The target was a SirA family protein from Actinomycetota, possibly a single domain of it.

Target sequence: MTDNVLTVDCSGLSCPEPALAAKKALTSTKSGIVEVLVDSTTSRDNVLRAGKRACWAGEALERDEGGFRVVFRK

Starting nanobody, numbered sequentially along the chain: QVQLQESGGGLVQAGGSLRLSCAASGRTSSIYQVGWFRQAPGKEREFVATIIIRLGRTYYTDSVKGRFTISRDNAKNTVYLQMNSLKPDDTAVYYCAASELNLTPSSFQKYVDYWGQGTQVTVSS

Here is the predicted structure of the unmutated complex.
Amino acid sequence: MTDNVLTVDCSGLSCPEPALAAKKALTSTKSGIVEVLVDSTTSRDNVLRAGKRACWAGEALERDEGGFRVVFRK
Amino acid sequence: QVQLQESGGGLVQAGGSLRLSCAASGRTSSIYQVGWFRQAPGKEREFVATIIIRLGRTYYTDSVKGRFTISRDNAKNTVYLQMNSLKPDDTAVYYCAASELNLTPSSFQKYVDYWGQGTQVTVSS
Repeated sequence: MTDNVLTVDCSGLSCPEPALAAKKALTSTKSGIVEVLVDSTTSRDNVLRAGKRACWAGEALERDEGGFRVVFRK
Repeated sequence: QVQLQESGGGLVQAGGSLRLSCAASGRTSSIYQVGWFRQAPGKEREFVATIIIRLGRTYYTDSVKGRFTISRDNAKNTVYLQMNSLKPDDTAVYYCAASELNLTPSSFQKYVDYWGQGTQVTVSS
């Protein structure tokens, strides 16, 4: 599992960059785990929406250091 | 597609300095992260430094912190690695690498989209 994790760091990025990065990562990855790190609830929700459109099941978790980790698996 | 061309390598005495350049051409607007890796004879390629193009955020491997500085010139589509206080252990082929995503350093080491051909750096004792 950890060997196939792609982590996209969108910290410091504003709309629409986190959702675009998530879409690119998910469309270029066939299977495994993709994580997207974001700073805001707006970016969290937009990233989740991008994942749903790309047919990846996703969930968002709060990070201990603040912000969110949106995790997709297929 | 994107092409990366390294330059600036050479032979230098320990304690000296070199500045490597990585010039990008092609669809450079798609590049979000650039970095440097190096490979010494008989070793696996290892991460050296990376810069997030839009943010200017940088990361370095521990062995080069304080000695190497990665920087960018967006107008020239060029990233630099300033290498100071060079040691014989820094001898390696240095490769420029680029990604179309902003990645953590650990993911960058696995998901490089474009590689340069490498430039030799040799540090004599």

Every structure and outcome below reflects a computed prediction of the interface, and none was measured at the bench.

## Trial 1

The substitutions p.Leu101Phe and p.Asn102Trp in the binder's CDR3 were predicted to destabilize the complex severely. Leu101 had rested against helical target residues Ala21, Lys24 and Ala25, while Asn102 made a backbone-to-backbone hydrogen bond with target Asp9. The variant could not be placed reliably. Two adjacent aromatic rings may have crowded the site, but their effects were not separable.

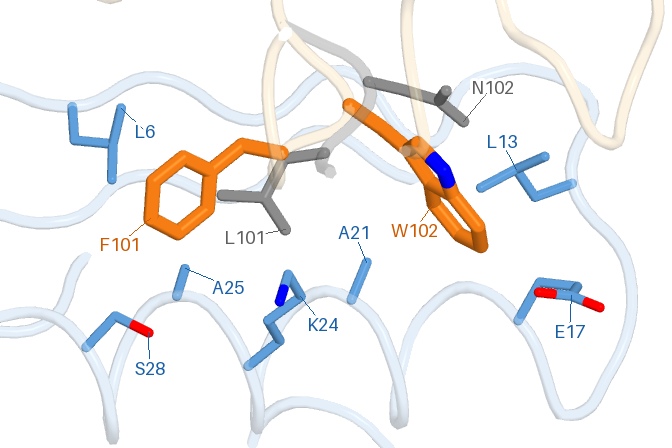
The p.Leu101Phe and p.Asn102Trp substitutions near target Ala21, Lys24 and Ala25, with old side chains gray, new ones orange and target residues blue. In every panel, a dashed line is a polar contact in that particular model; the text counts only contacts that most of the models share.

## Trial 2

Together, p.Leu101Ser and p.Tyr111Leu came out far behind in the prediction. Binder Leu101 had covered part of the target helix and Tyr111 had touched target Leu6; afterwards, no dependable pose emerged. Small, polar serine would replace leucine's hydrophobic contact poorly, although either substitution could have contributed.

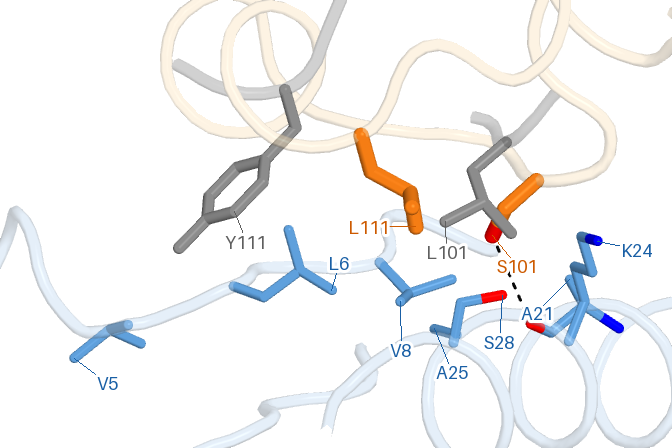
The p.Leu101Ser and p.Tyr111Leu substitutions with target Leu6, Ala21, Lys24 and Ala25.

## Trial 3

On its own, p.Tyr111Ser left the prediction essentially unchanged and was not kept. Serine only grazed target Leu6, where the tyrosine had packed, and binder Tyr59 gained a hydrogen bond to target Asp9. The aromatic ring at 111 appeared dispensable.

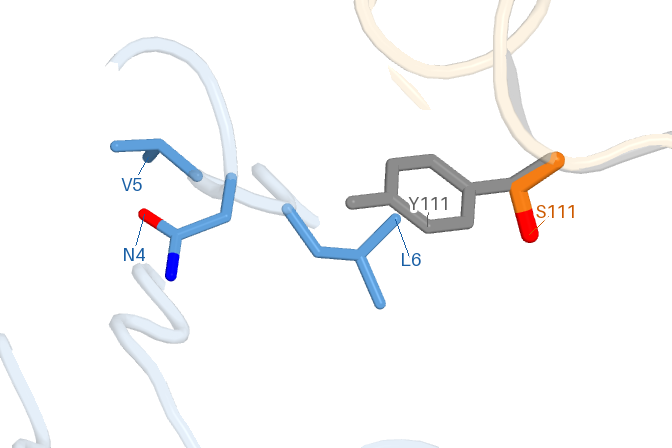
The p.Tyr111Ser substitution beside target Asn4, Val5 and Leu6.

## Trial 4

In CDR2, p.Arg57Gly was expected to hurt greatly. The binder's arginine had formed a salt bridge with target Asp9, and the glycine variant had no well-defined placement. Losing both charge and reach probably removed an anchor.

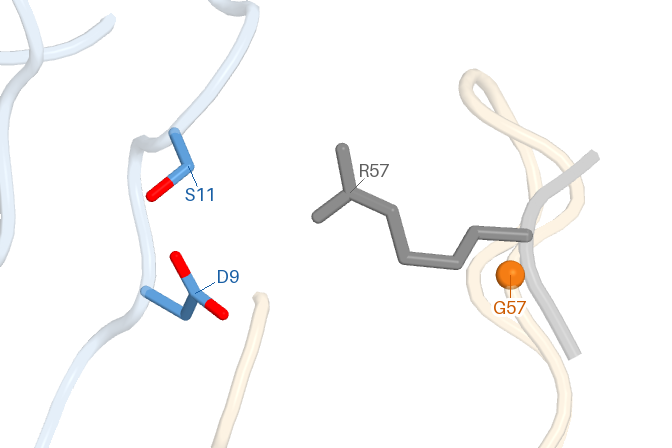
The p.Arg57Gly substitution with target Asp9 and Ser11.

## Trial 5

The pair p.Leu55Ser and p.Asn102Ile was predicted to impair binding. Binder Leu55 had leaned on target Leu13, and Asn102 had bonded to the backbone of target Asp9. Isoleucine retains the backbone groups needed for that bond, but with the new pose uncertain, neither substitution could be singled out.

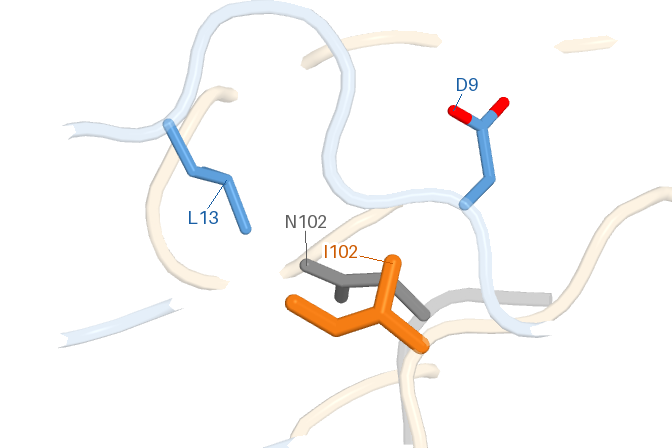
The p.Asn102Ile substitution near target Asp9 and Leu13.

## Trial 6

Combining p.Thr104Tyr with p.Tyr111Gln was predicted to destabilize the complex markedly. Binder Thr104 had packed against target Thr7 and paired with its backbone, while Tyr111 contacted target Leu6. No reliable arrangement remained. Since position 111 had tolerated serine, the bulky ring at 104 was the likelier cause, though it was not tested alone.

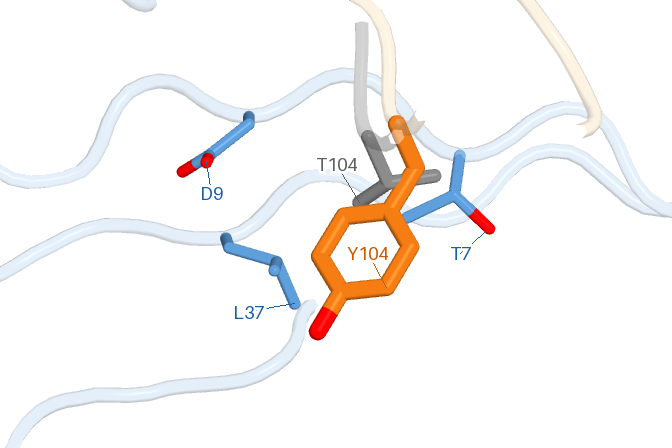
The p.Thr104Tyr substitution with target Thr7, Asp9 and Leu37.

## Trial 7

The p.Leu55Thr variant finished far behind the baseline in the prediction. Binder Leu55 had met target Leu13, whereas threonine left the docking unresolved. Threonine is more polar and branches next to the backbone, which may have suited this part of CDR2 poorly.

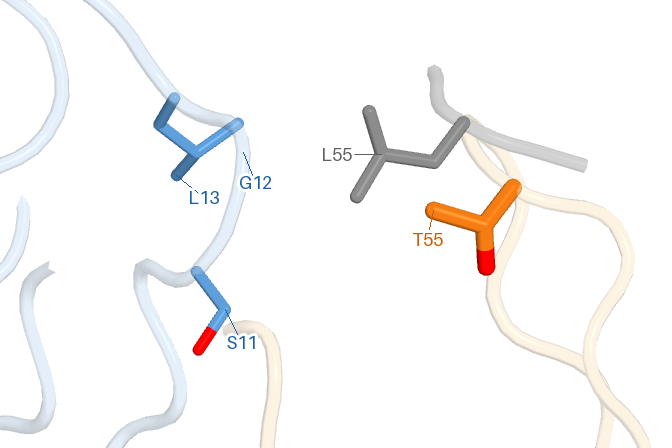
The p.Leu55Thr substitution beside target Ser11, Gly12 and Leu13.

## Trial 8

With p.Leu103Phe, binding was predicted to be strongly impaired. Binder Leu103 had nestled against Leu6 and Val8 on the target strand, and phenylalanine yielded no trustworthy pose. Both side chains are hydrophobic, so size or shape probably mattered here.

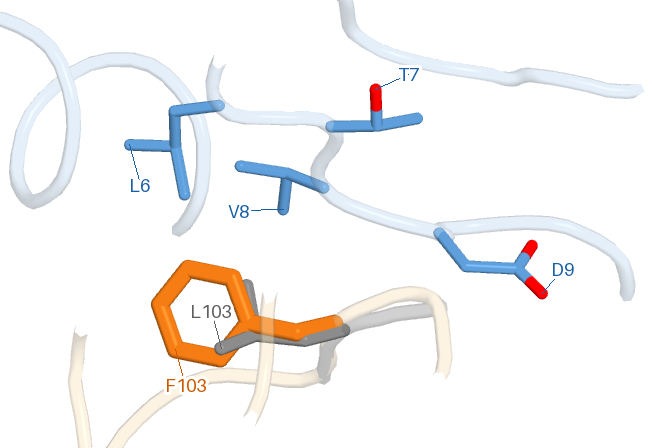
The p.Leu103Phe substitution along target Leu6, Thr7, Val8 and Asp9.

## Trial 9

The conservative substitution p.Arg54Lys was predicted to stabilize the complex and entered the baseline. Lysine kept arginine's salt bridge with target Glu17 and also packed against that residue. Binder Leu55 gained contact with target Gly12, and Arg57 with target Ser11, while Glu100 stopped packing against target Lys24. The slimmer cation may have let CDR2 settle closer.

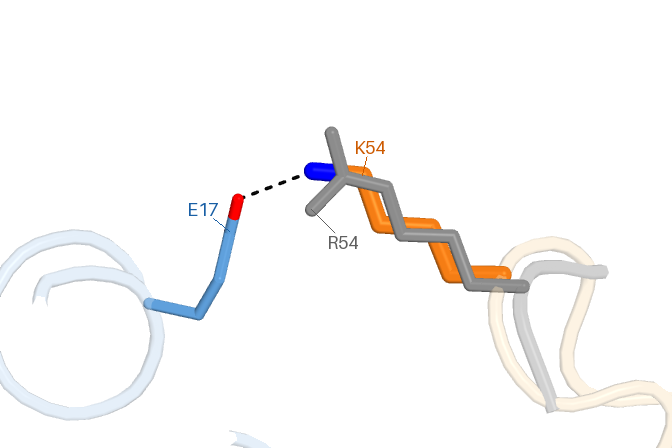
The p.Arg54Lys substitution facing target Glu17.

## Trial 10

The substitution p.Arg57Thr was expected to hurt substantially. In the new baseline, binder Arg57 lay against target Ser11 and hydrogen-bonded to its backbone. The variant had no settled pose, plausibly because short, neutral threonine could not stand in for the long, charged side chain.

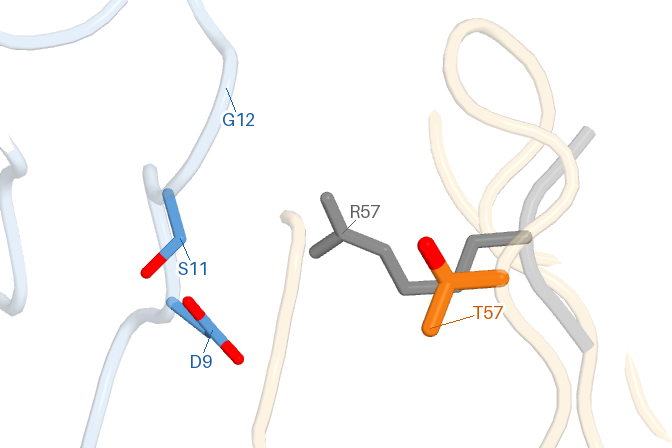
The p.Arg57Thr substitution near target Asp9, Ser11 and Gly12.

## Trial 11

Tested alone, p.Leu101Phe came out behind in the prediction. Phenylalanine touched target Lys24 and Ala25 just as leucine had, so the contacts did not explain the decline. A flat, rigid ring may have fitted the helix surface less well.

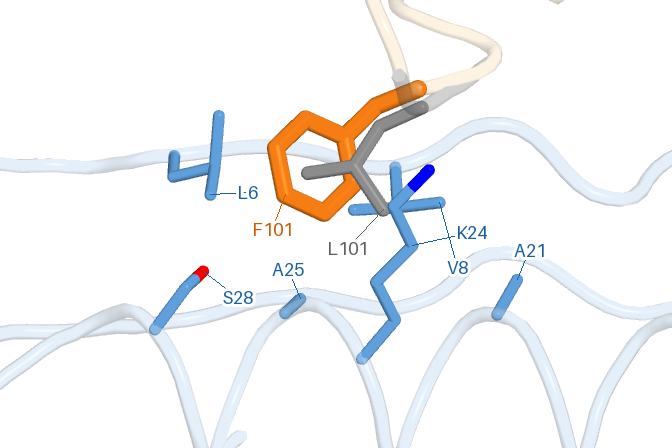
The p.Leu101Phe substitution with target Ala21, Lys24 and Ala25.

## Trial 12

Jointly, p.Tyr32Ala and p.Leu55Gly were predicted to improve binding, and both were carried forward. Binder position 32, in CDR1, had no persistent target contact before or after. Leu55 had packed against target Gly12 and Leu13, whereas glycine only brushed Leu13.

Elsewhere, binder Ile52 and Tyr59 came to rest on target Asp9, and Leu101 reached target Leu6, while Arg57 lost its hydrogen bond to the target Ser11 backbone. Removing bulk may have allowed the loops to reseat, but the gain belonged to the pair.

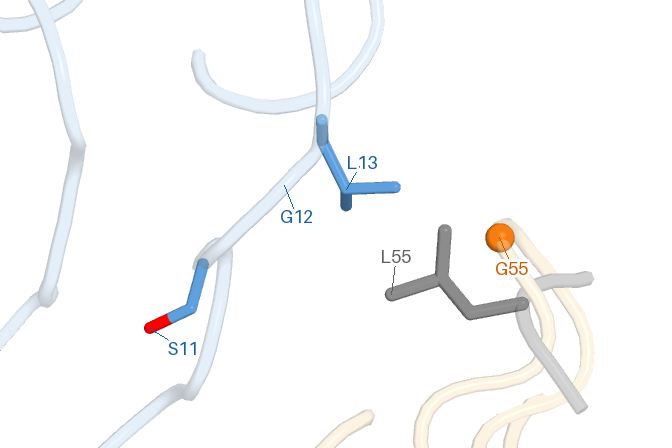
The p.Leu55Gly substitution beside target Ser11, Gly12 and Leu13.

## Trial 13

The p.Arg57Gln substitution was predicted to destabilize the complex greatly. Binder Arg57 had still packed against target Ser11, and glutamine left the placement in doubt. Glutamine is fairly long and polar but neutral, suggesting that arginine's charge or full reach mattered near target Asp9.

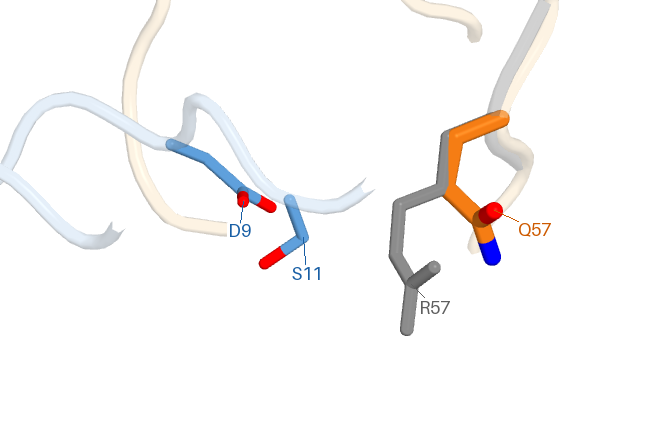
The p.Arg57Gln variant laid onto the earlier design's pose, with target Asp9 and Ser11.

## Trial 14

Introducing p.Gly55Ile was expected to hurt. Isoleucine restored packing against target Leu13, and binder Arg57 formed a salt bridge with target Asp9. However, binder Ile52 and Tyr59 no longer packed against Asp9, and Glu100 lost a backbone hydrogen bond with target Lys24. Like threonine, isoleucine branches near the backbone, and it may have displaced the loop despite making a good local contact.

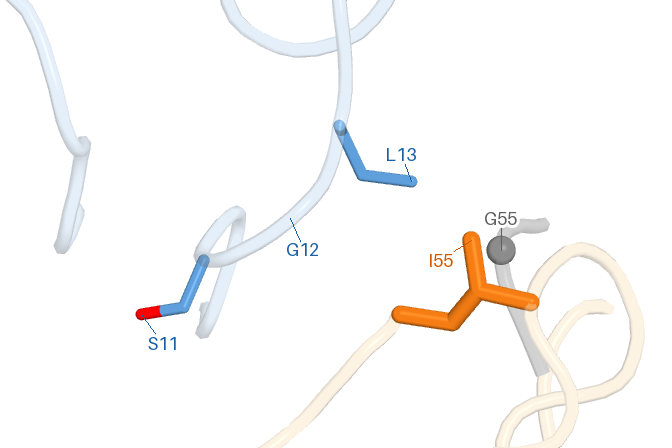
The p.Gly55Ile substitution with target Ser11, Gly12 and Leu13.

## Trial 15

The combination of p.Arg57Leu and p.Asn102Gln fell far behind in the prediction. Binder Gln102 preserved asparagine's hydrogen bonds to the target Asp9 backbone, but Leu57 made no lasting contact where arginine had touched target Ser11. Binder Ile52 and Tyr59 also lost their hold on Asp9. Earlier replacements of Arg57 pointed to its loss as the cause, without clearing glutamine.

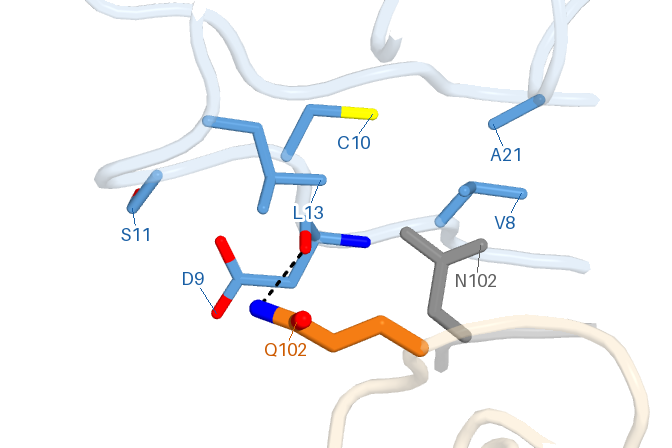
The p.Asn102Gln substitution near target Val8, Asp9, Cys10 and Ser11.

## Trial 16

Binding was predicted to be impaired by p.Leu101Met. Methionine retained leucine's contacts with target Leu6, Lys24 and Ala25, and binder Ser107 gained packing against target Thr7. Yet binder Glu100 lost its backbone hydrogen bond with Lys24, and Asn102 lost one to the target Asp9 backbone. The flexible, unbranched side chain may have braced CDR3 less well.

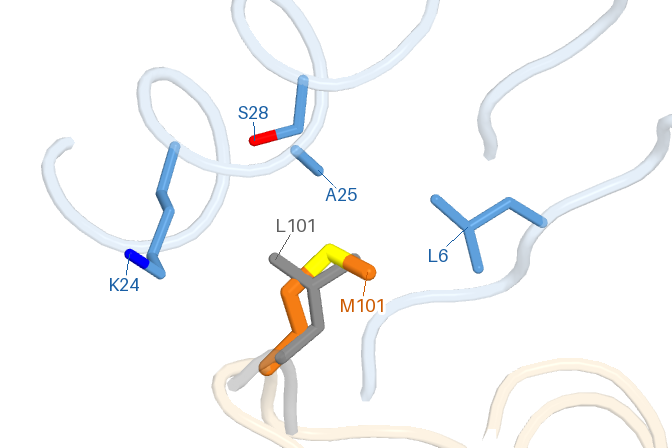
The p.Leu101Met substitution with target Leu6, Lys24, Ala25 and Ser28.

## Trial 17

The p.Tyr111Asn variant came out ahead in the prediction and became the baseline. Asparagine maintained tyrosine's contact with target Leu6, and binder Ser107 gained packing against target Thr7. Its intermediate size may have let CDR3 approach the strand while keeping a contact that serine had nearly lost.

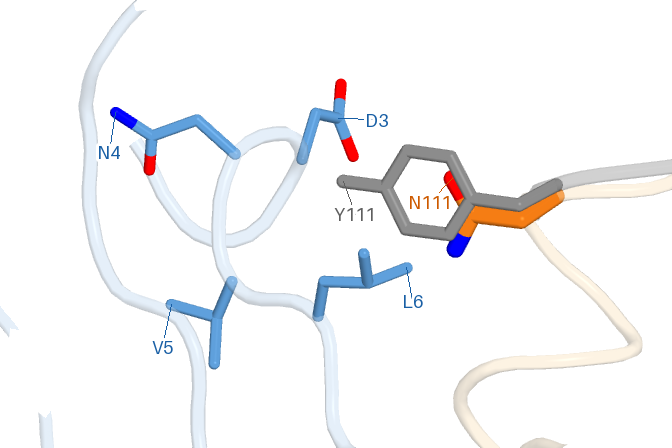
The p.Tyr111Asn substitution beside target Asp3, Asn4, Val5 and Leu6.

## The resulting design

The best design carried p.Tyr32Ala, p.Arg54Lys, p.Leu55Gly and p.Tyr111Asn. It came out far ahead of the starting nanobody in the prediction, with a confidently modelled interface.

Final sequence: QVQLQESGGGLVQAGGSLRLSCAASGRTSSIAQVGWFRQAPGKEREFVATIIIKGGRTYYTDSVKGRFTISRDNAKNTVYLQMNSLKPDDTAVYYCAASELNLTPSSFQKNVDYWGQGTQVTVSS

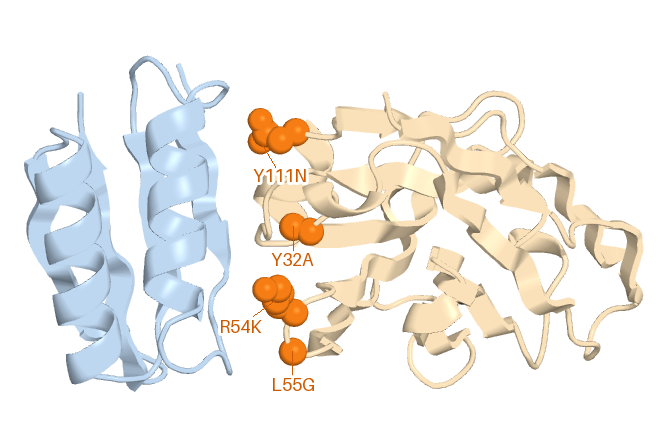
The whole final complex, with the target pale blue, the binder pale orange and side chains that differ from the start as orange spheres.

## What the target wants from a binder

The predictions favored a CDR3 running along the target strand, with binder Asn102 and Thr104 pairing with the backbones of target Asp9 and Thr7, supported by Ser107. Leucine was preferred at binder 101, against target Leu6, Lys24 and Ala25, and at 103, against target Leu6 and Val8. Compact asparagine at 111 suited target Leu6 better than tyrosine. Binder Ser30 and Glu100 added backbone hydrogen bonds with target Lys24, though neither was varied.

In CDR2, the predictions favored lysine at 54 opposite target Glu17 and arginine at 57 beside target Ser11, with Ile52 and Tyr59 against target Asp9. Glycine was favored at 55, having arrived together with alanine at 32.

The predictions argued against neutral replacements for binder Arg57, threonine or isoleucine at 55, phenylalanine at 101 or 103, and methionine at 101. Every retained substitution made a side chain smaller, but only where the main charged and hydrophobic anchors were preserved.